The target was a DUF1934 domain-containing protein from Erysipelotrichales.

Target sequence: MKKLIKLNYHSVFKYENDKESFKYNGAAFLEELDDKTIISYGDKTKIKFILKKDEVFLHNDASVLHLHKNRVILNHYQTEYGILKLQTRLINYEYDNTIKIKYALYDGMNLISEVYIVLNYQILEN

Starting minibinder sequence: NLSPKEEKEERLSKIFMIIAKELLKKYGKKVTVKLVKEYLKKYGVPPKKMKLLYVLILLKRLQ

Co-folded model of the target and the binder:
């Protein structure tokens, strides 16, 4: 059953010489299933986070990054300029009062970015 | 032969390569996210995250 939530999302993409932040604070949907939690928002729920025990899937429409605790994942990430082959490594993944995710993004052997994501939410219906 | 989708993808990829080469030539190791965004806009490309990342990837490949 989908629940309406107030989502607070913040991410930081750290690059060699720079960084960039992204934020979303607003309405979202929460689904809690036996083996995963799904948080979604945006036009036609285009943005989706699928949170499992040892892995995370970051969706932007049909494009997905797969993060896994124990292995480097090769992603075939769909873009409007073709498919990007991006490797991801999940560095840290915590579920305290706040969901915290840290991962590295590679092109081959080149580190492109270290990404930090912080999520929290409040359920709006009771 | 390339499909219309593949032709668009190739054209966009060439624009990104041009941008990466110009940035590297002019700024070398001092290229920043701000500069990449400025050059994307200069070529009529909205500076969305994945386009930014792709130019950064190309900059690393060229070095």
């Amino acid at each position: 059953m989908k629940k309406l939530i107030k989502l607070n999302y913040h991410s930081v993409f750290k690059y060699e010489n720079d960084k960039e932040s992204f934020k979303y604070n607003g309405a979202a949907f929460l689904e809690e299933l036996d083996d995963k939690t799904i948080i979604s928002y945006g036009d036609k729920t285009k943005i989706k986070f699928i949170l499992k025990k040892d892995e995370v899937f970051l969706h932007n429409d049909a494009s997905v990054l797969h993060l896994h605790k124990n292995r480097v994942i090769l992603n075939h990430y769909q873009t409007e300029y073709g498919i990007l082959k991006l490797q991801t490594r999940l560095i840290n993944y915590e579920y305290d009062n706040t969901i915290k995710i840290k991962y590295a993004l590679y092109d081959g052997m080149n580190l492109i970015s270290e990404v930090y994501i912080v999520l929290n939410y409040q359920i709006l219906e009771n | 032969n390339l499909s219309p989708k593949e032709e668009k993808e190739e054209r966009l990829s060439k624009i990104f390569m041009i941008i990466a080469k110009e940035l590297l030539k002019k700024y070398g190791k001092k290229v920043t996210v701000k500069l990449v965004k400025e050059y994307l806009k200069k070529y009529g490309v909205p500076p969305k995250k994945m386009k930014l990342l792709y130019v950064l990837i190309l900059l690393k490949r060229l070095q």

All structures and binding changes were predicted by computation, and none was confirmed by measurement.

For the E9M variant, binding was expected to be weaker than that of the starting design, the initial running best. Glu9, in the binder's first helix, had rested against the target's loop residues Tyr81 and Gly82. With methionine there, the binder could not be placed reliably on the target, so a preference for a polar side chain was only a tentative inference.

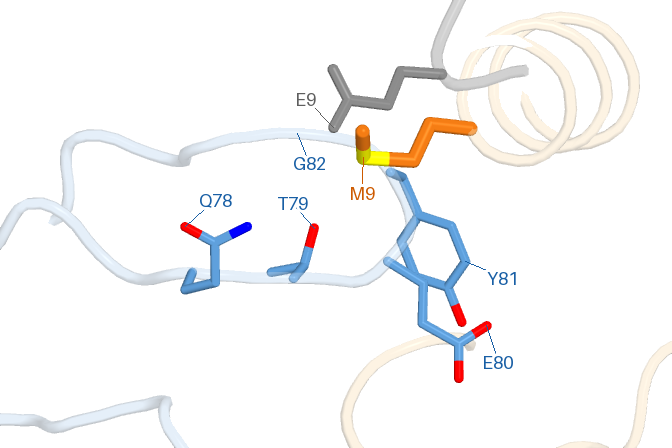
E9M beside target residues Gln78 to Gly82, with the old side chain in gray, the new one in orange and the target's residues in blue. In every panel, a dashed line is a polar contact in that particular model; the text counts only contacts that most of the models share.

The prediction for K49R/K51M/R61A was a setback. In the binder's third helix, Lys49 had lain against the target's Phe13 and Phe22, while Lys51 and Arg61 had formed salt bridges with the target's Glu80 and Asp107, respectively. Neither methionine nor alanine could keep such a bridge, but the modelled complex was uncertain and no single swap could be blamed.

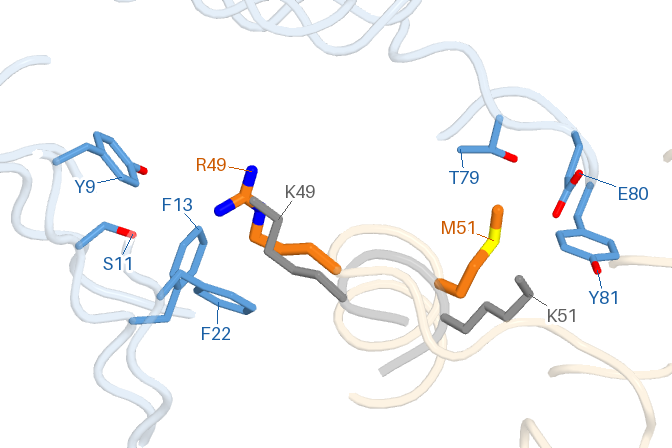
K49R and K51M with target residues including Phe13, Phe22, Glu80 and Tyr81.

The Y54M variant was modelled as binding about as well as the running best and was not kept. Like the tyrosine, methionine at this third-helix position contacted the target's Tyr81 and Leu84, suggesting that hydrophobic bulk was enough. Nearby, the binder's Met50 gained contact with target Thr79 but lost a backbone hydrogen bond to target Tyr81.

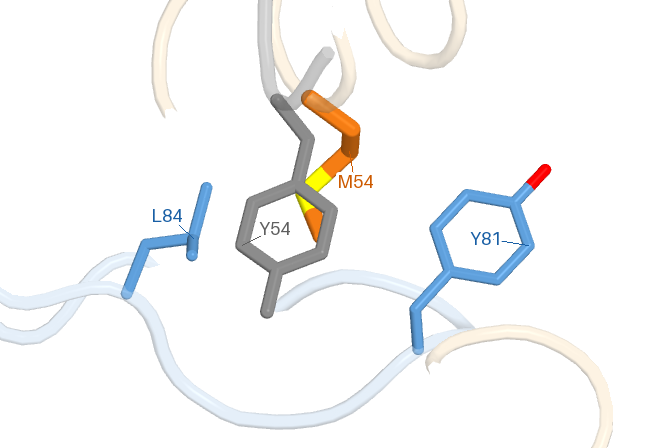
Y54M beside the target's Tyr81 and Leu84.

Computed against the running best, K60H was negative for binding. Lys60, late in the binder's third helix, had paired with the target's Glu16 and lain along its Asn110 and Ile112. Histidine is shorter and mostly uncharged, so it probably could not do both jobs, although there was no dependable structure to show this.

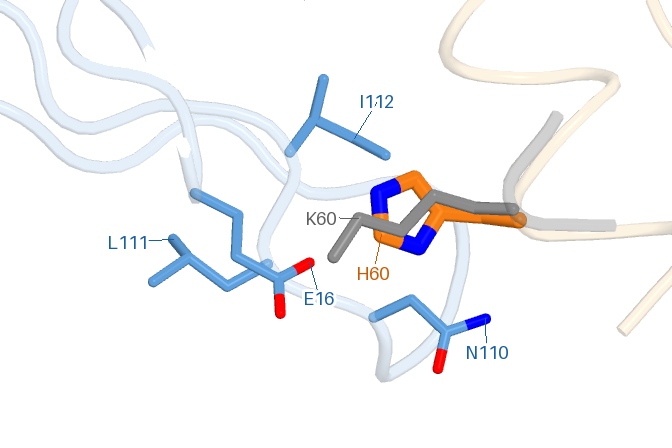
K60H with the target's Glu16, Asn110, Leu111 and Ile112.

For V33H, weaker binding than the running best's was expected. Val33, in the binder's second helix, had nestled against the target's Tyr15 and Asp18 and made a backbone hydrogen bond to the latter. The new contacts were unresolved, but a larger, more polar ring may have prevented that close approach.

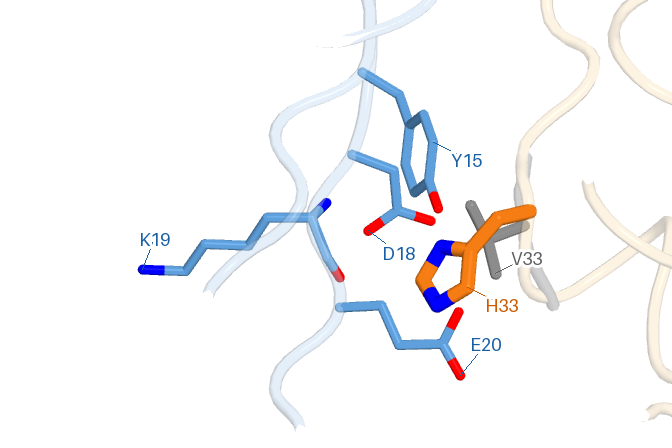
V33H with the target's Tyr15, Asp18, Lys19 and Glu20.

E9D/F16K/R61F amounted to a predicted setback. The binder's Glu9 and Phe16 had both met target Tyr81 from the first helix, and its Arg61 had paired with target Asp107. The swaps shortened an acid, replaced a ring with a charge and removed a salt-bridging group all at once. No trustworthy complex emerged, and their effects could not be separated.

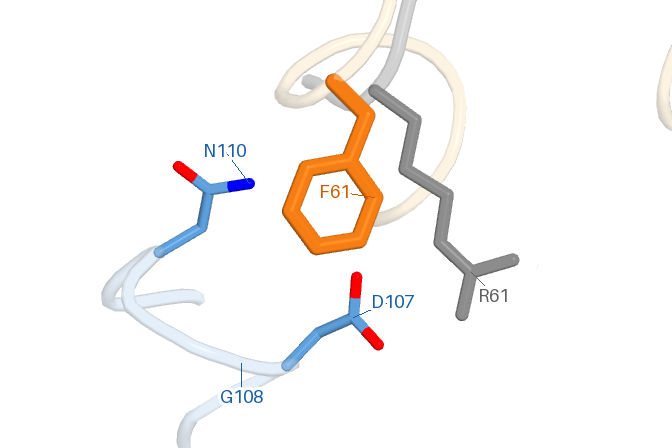
R61F overlaid on the earlier design's pose, near the target's Asp107, Gly108 and Asn110.

The T32I variant was predicted to be a weaker binder than the running best. Thr32, in the loop before the binder's second helix, had only grazed the target's Asp18, yet the variant had no clear placement. So slight a contact did not explain the result. Threonine often caps the start of a helix, a role isoleucine could not have filled.

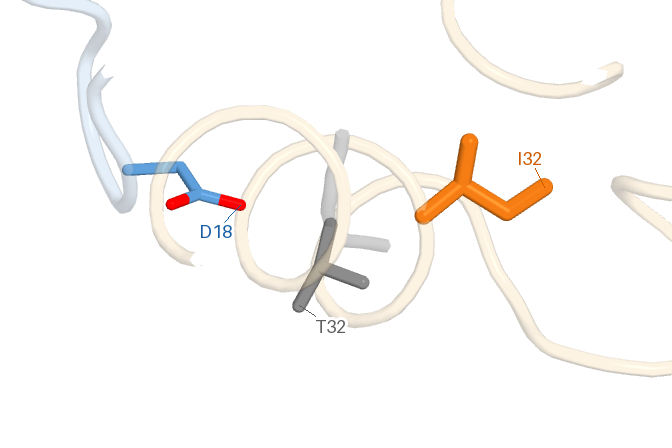
T32I overlaid on the earlier design's pose, beside the target's Asp18.

Against the running best, the computed effect of R61Y was negative. This swap alone removed the positive charge that the binder's third helix had offered to target Asp107, and it left the binding geometry in doubt. Tyrosine can donate a hydrogen bond, but that was apparently no substitute for arginine's salt bridge.

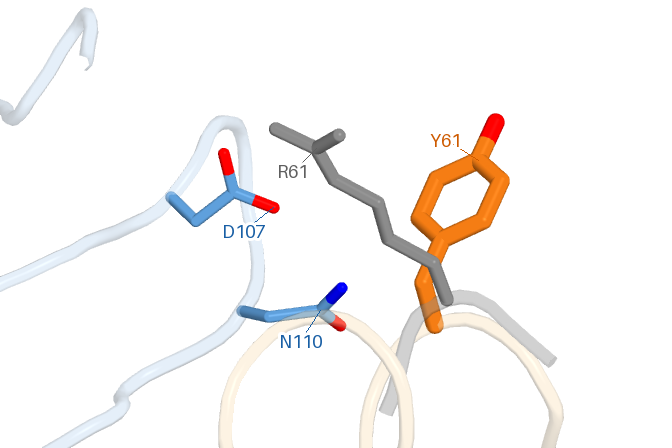
R61Y superimposed on the earlier design's pose, with the target's Asp107 and Asn110.

With V33K/M50S/K60L, binding was expected to fall below the running best's. The binder's Val33 had fitted against target Tyr15 and Asp18, its Met50 against target Tyr77, and its Lys60 had paired with target Glu16. A long charged side chain at 33, less bulk at 50 or the missing charge at 60 could each have hurt. The complex was too uncertain to say more.

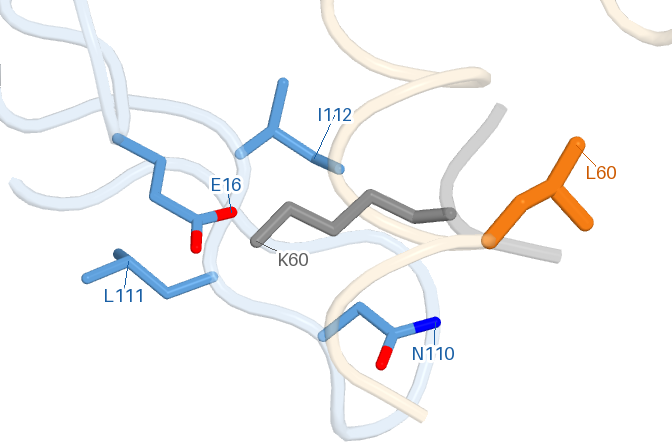
K60L superimposed on the earlier design's pose, with the target's Glu16, Asn110, Leu111 and Ile112.

The computed verdict on I57K was a setback. Ile57, in the binder's third helix, had contacted the target's Asp107 and Ile112. Lysine might have paired with that aspartate, but no convincing bound arrangement was found. A plausible reason was the cost of burying a charge among the target's neighbouring hydrophobic side chains.

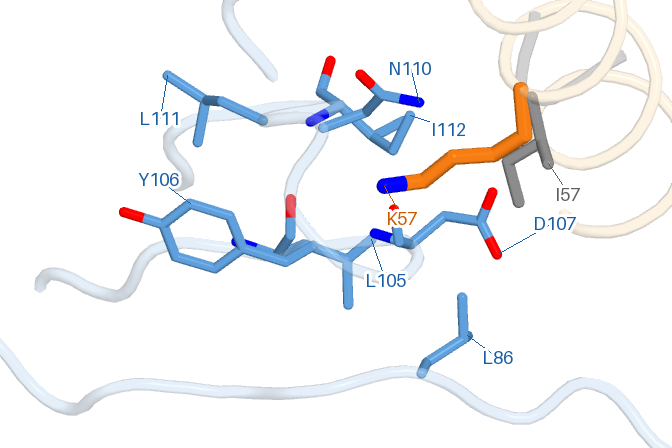
I57K laid onto the earlier design's pose, with target residues including Leu86, Leu105, Asp107 and Ile112.

The K29L/L53F/K60Y variant was modelled as a weaker binder than the running best. The binder's loop residue Lys29 had only brushed target Asn17, whereas its third-helix Leu53 had sat against target Tyr15 and Leu105. The new contacts could not be assigned. Losing the bridge from binder Lys60 to target Glu16 fitted the K60H result, although the other swaps could also have contributed.

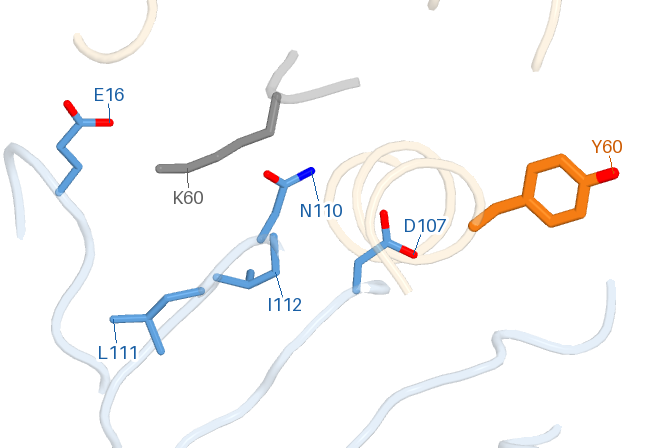
K60Y laid onto the earlier design's pose, with target residues including Glu16, Asn110 and Ile112.

Computed against the running best, K51G was strongly positive for binding, and the variant became the new running best. Lys51, in the binder's third helix, had formed a salt bridge with target Glu80 and leaned on target Tyr81, while glycine merely skimmed that tyrosine. The binder's Met50 also lost its backbone hydrogen bond to the same residue. Across the interface, however, binder Val31 gained a backbone hydrogen bond to target Asn17, and binder Thr32 and Val33 settled against target Asp18 and Glu20, respectively. Removing the long side chain may have let the whole binder seat better, outweighing the lost bridge.

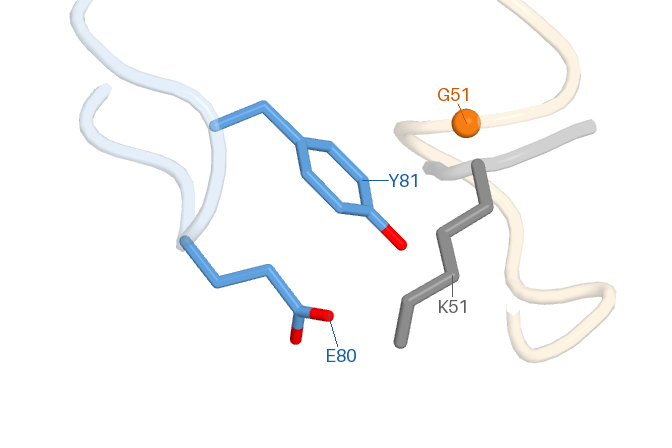
K51G beside the target's Glu80 and Tyr81.

For M50D, added to K51G, binding was expected to be stronger than the running best's, and the swap was carried forward. Methionine at this third-helix position had touched the target's Tyr77, Thr79 and Tyr81. Aspartate lay along the target loop from Thr79 to Tyr81 and hydrogen-bonded to the backbone of its Glu80, despite the like charge nearby. Binder Leu53 gained contacts with target Tyr77 and Leu84, and binder Lys34 a backbone hydrogen bond to target Asp18. These gains seemingly outweighed the interactions that binder Lys49 lost with target Tyr15, Glu20 and Phe22.

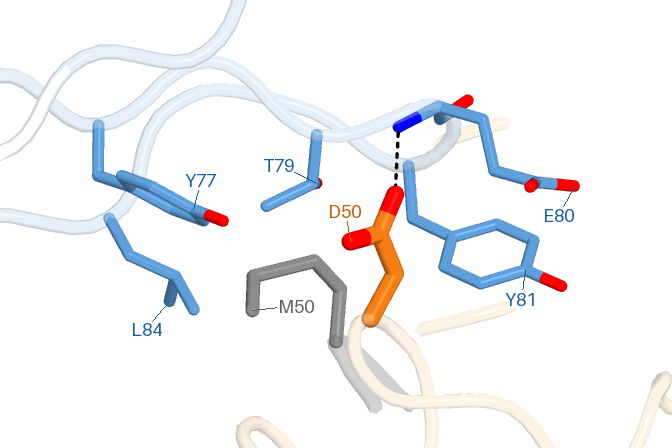
M50D with the target's Tyr77, Thr79, Glu80, Tyr81 and Leu84.

The prediction for R61L was a large setback. Where the binder's arginine had formed a salt bridge with target Asp107, leucine made only glancing contact with that residue and with target Asn110. Together with R61Y, this pointed to a need for a long, positively charged side chain at the end of the third helix.

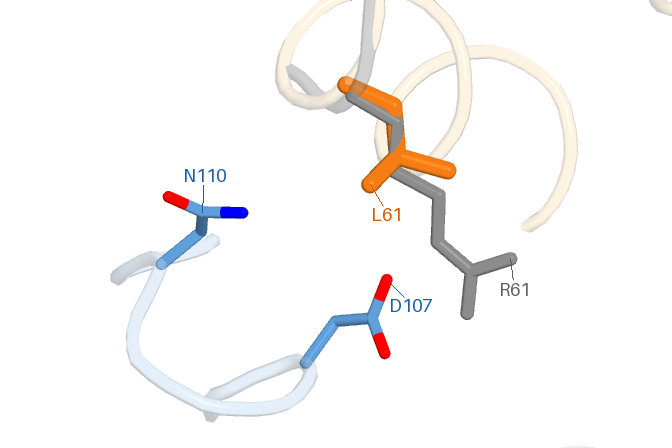
R61L beside the target's Asp107 and Asn110.

The I57V variant was little different from the running best in predicted binding and was not adopted. The binder's isoleucine had reached the target's Leu84, Asp107 and Ile112, while the shorter valine kept only the aspartate contact. Binder Lys49 and Leu53 also lost touch with target Phe13 and Leu84, respectively. Position 57 appeared to tolerate a smaller hydrophobic residue better than it had tolerated lysine.

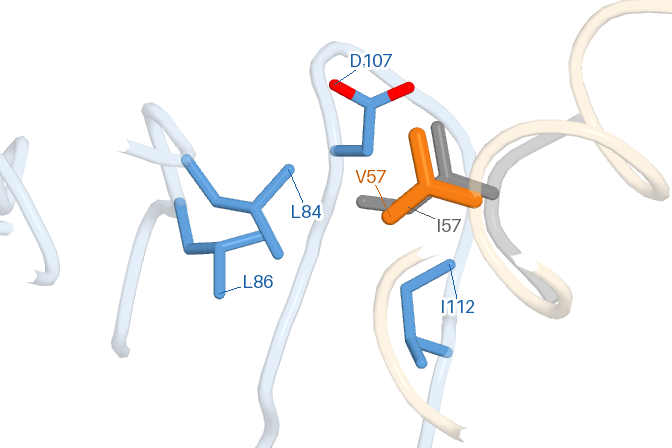
I57V with the target's Leu84, Leu86, Asp107 and Ile112.

The computed effect of D50E on binding was roughly flat, so the running best kept Asp50. Glutamate preserved both the hydrogen bond to the backbone of target Glu80 and the proximity to its negative charge, while binder Leu53 lost contact with target Tyr77. Either length of acid seemed to suit this target loop.

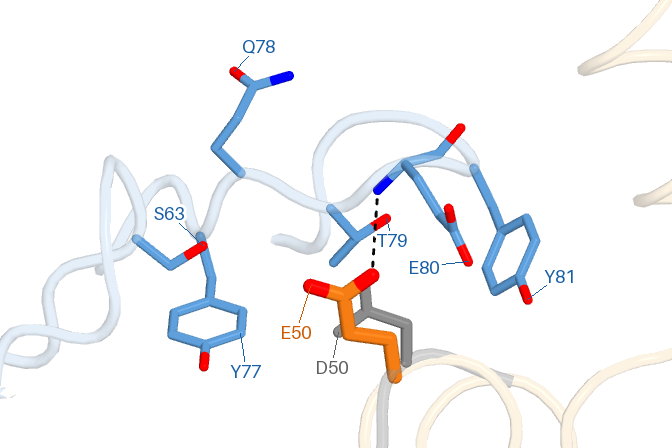
D50E with the target's Ser63 and Tyr77 to Tyr81.

For K30S/T32Y/V33I, binding was expected to be far weaker than the running best's. Leading into the second helix, binder Lys30 had lightly touched target Asn17, binder Thr32 had rested on target Asp18, and binder Val33 had met target Tyr15, Asp18 and Glu20. No reliable complex was obtained. Extra bulk at 32 and 33 may have disrupted this close fit, in line with T32I and V33H, but none of the three swaps was tested alone.

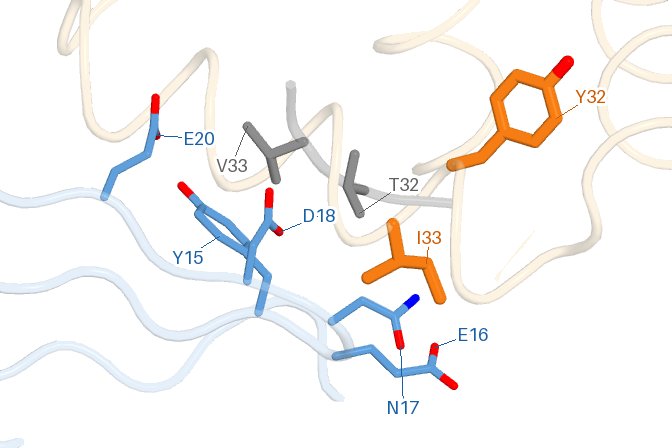
T32Y and V33I overlaid on the earlier design's pose, with the target's Tyr15 to Asp18 and Glu20.

The prediction for F16A/L56F/I57V was an improvement, and the variant became the running best. In the binder's first helix, Ala16 still contacted target Tyr81. In its third, Phe56 kept leucine's contact with target Tyr15 but not with target Ile112, and Val57 retained the target's Leu84, Asp107 and Ile112. Binder Lys8 gained a salt bridge to target Glu80, binder Leu12 a contact with the same residue, and binder Glu9 a hydrogen bond to target Gln78. Meanwhile binder Asp50 drew away from target Glu80, shedding both the hydrogen bond and the nearby like charge. The smaller alanine may have let the first helix settle closer. Since I57V alone had been neutral, the gain probably involved F16A, L56F or the combination.

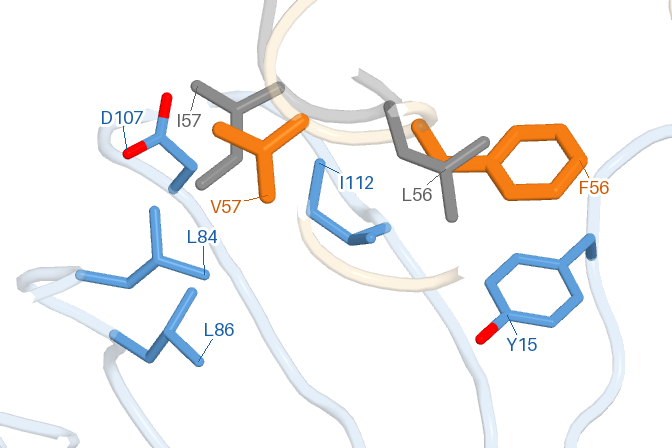
L56F and I57V with the target's Tyr15, Leu84, Leu86, Asp107 and Ile112.

The best design overall carried F16A/M50D/K51G/L56F/I57V. It was predicted to bind far better than the starting design, through a confidently modelled interface.

Final sequence: NLSPKEEKEERLSKIAMIIAKELLKKYGKKVTVKLVKEYLKKYGVPPKKDGLLYVFVLLKRLQ

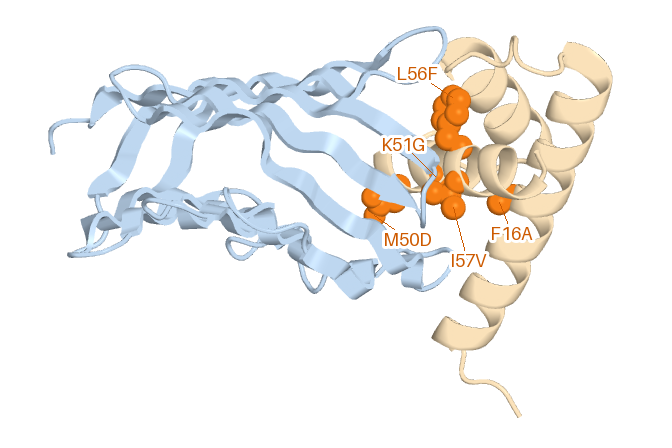
The whole final complex, with the target in pale blue, the binder in pale orange and the side chains that differ from the start as orange spheres.

Taken together, the predictions favored a third helix with a hydrophobic centre and a positively charged end. The binder's Leu53, Tyr54, Phe56 and Val57 covered the target's Tyr15, Tyr81, Leu84, Leu105 and Ile112, with methionine tolerated at 54 and either isoleucine or valine at 57. Binder Lys60 and Arg61 paired with target Glu16 and Asp107, and every variant that replaced either was predicted to bind more weakly. Facing the target loop around Tyr81, the models preferred glycine to lysine at binder position 51, an acid at 50 and glutamate at 9. At the target's Tyr15 to Asp18 loop, they favored the binder's compact Thr32 and Val33, supported by backbone hydrogen bonds. The changes to avoid were added bulk at 32 or 33, lysine at 57 and loss of the positive charge at 60 or 61.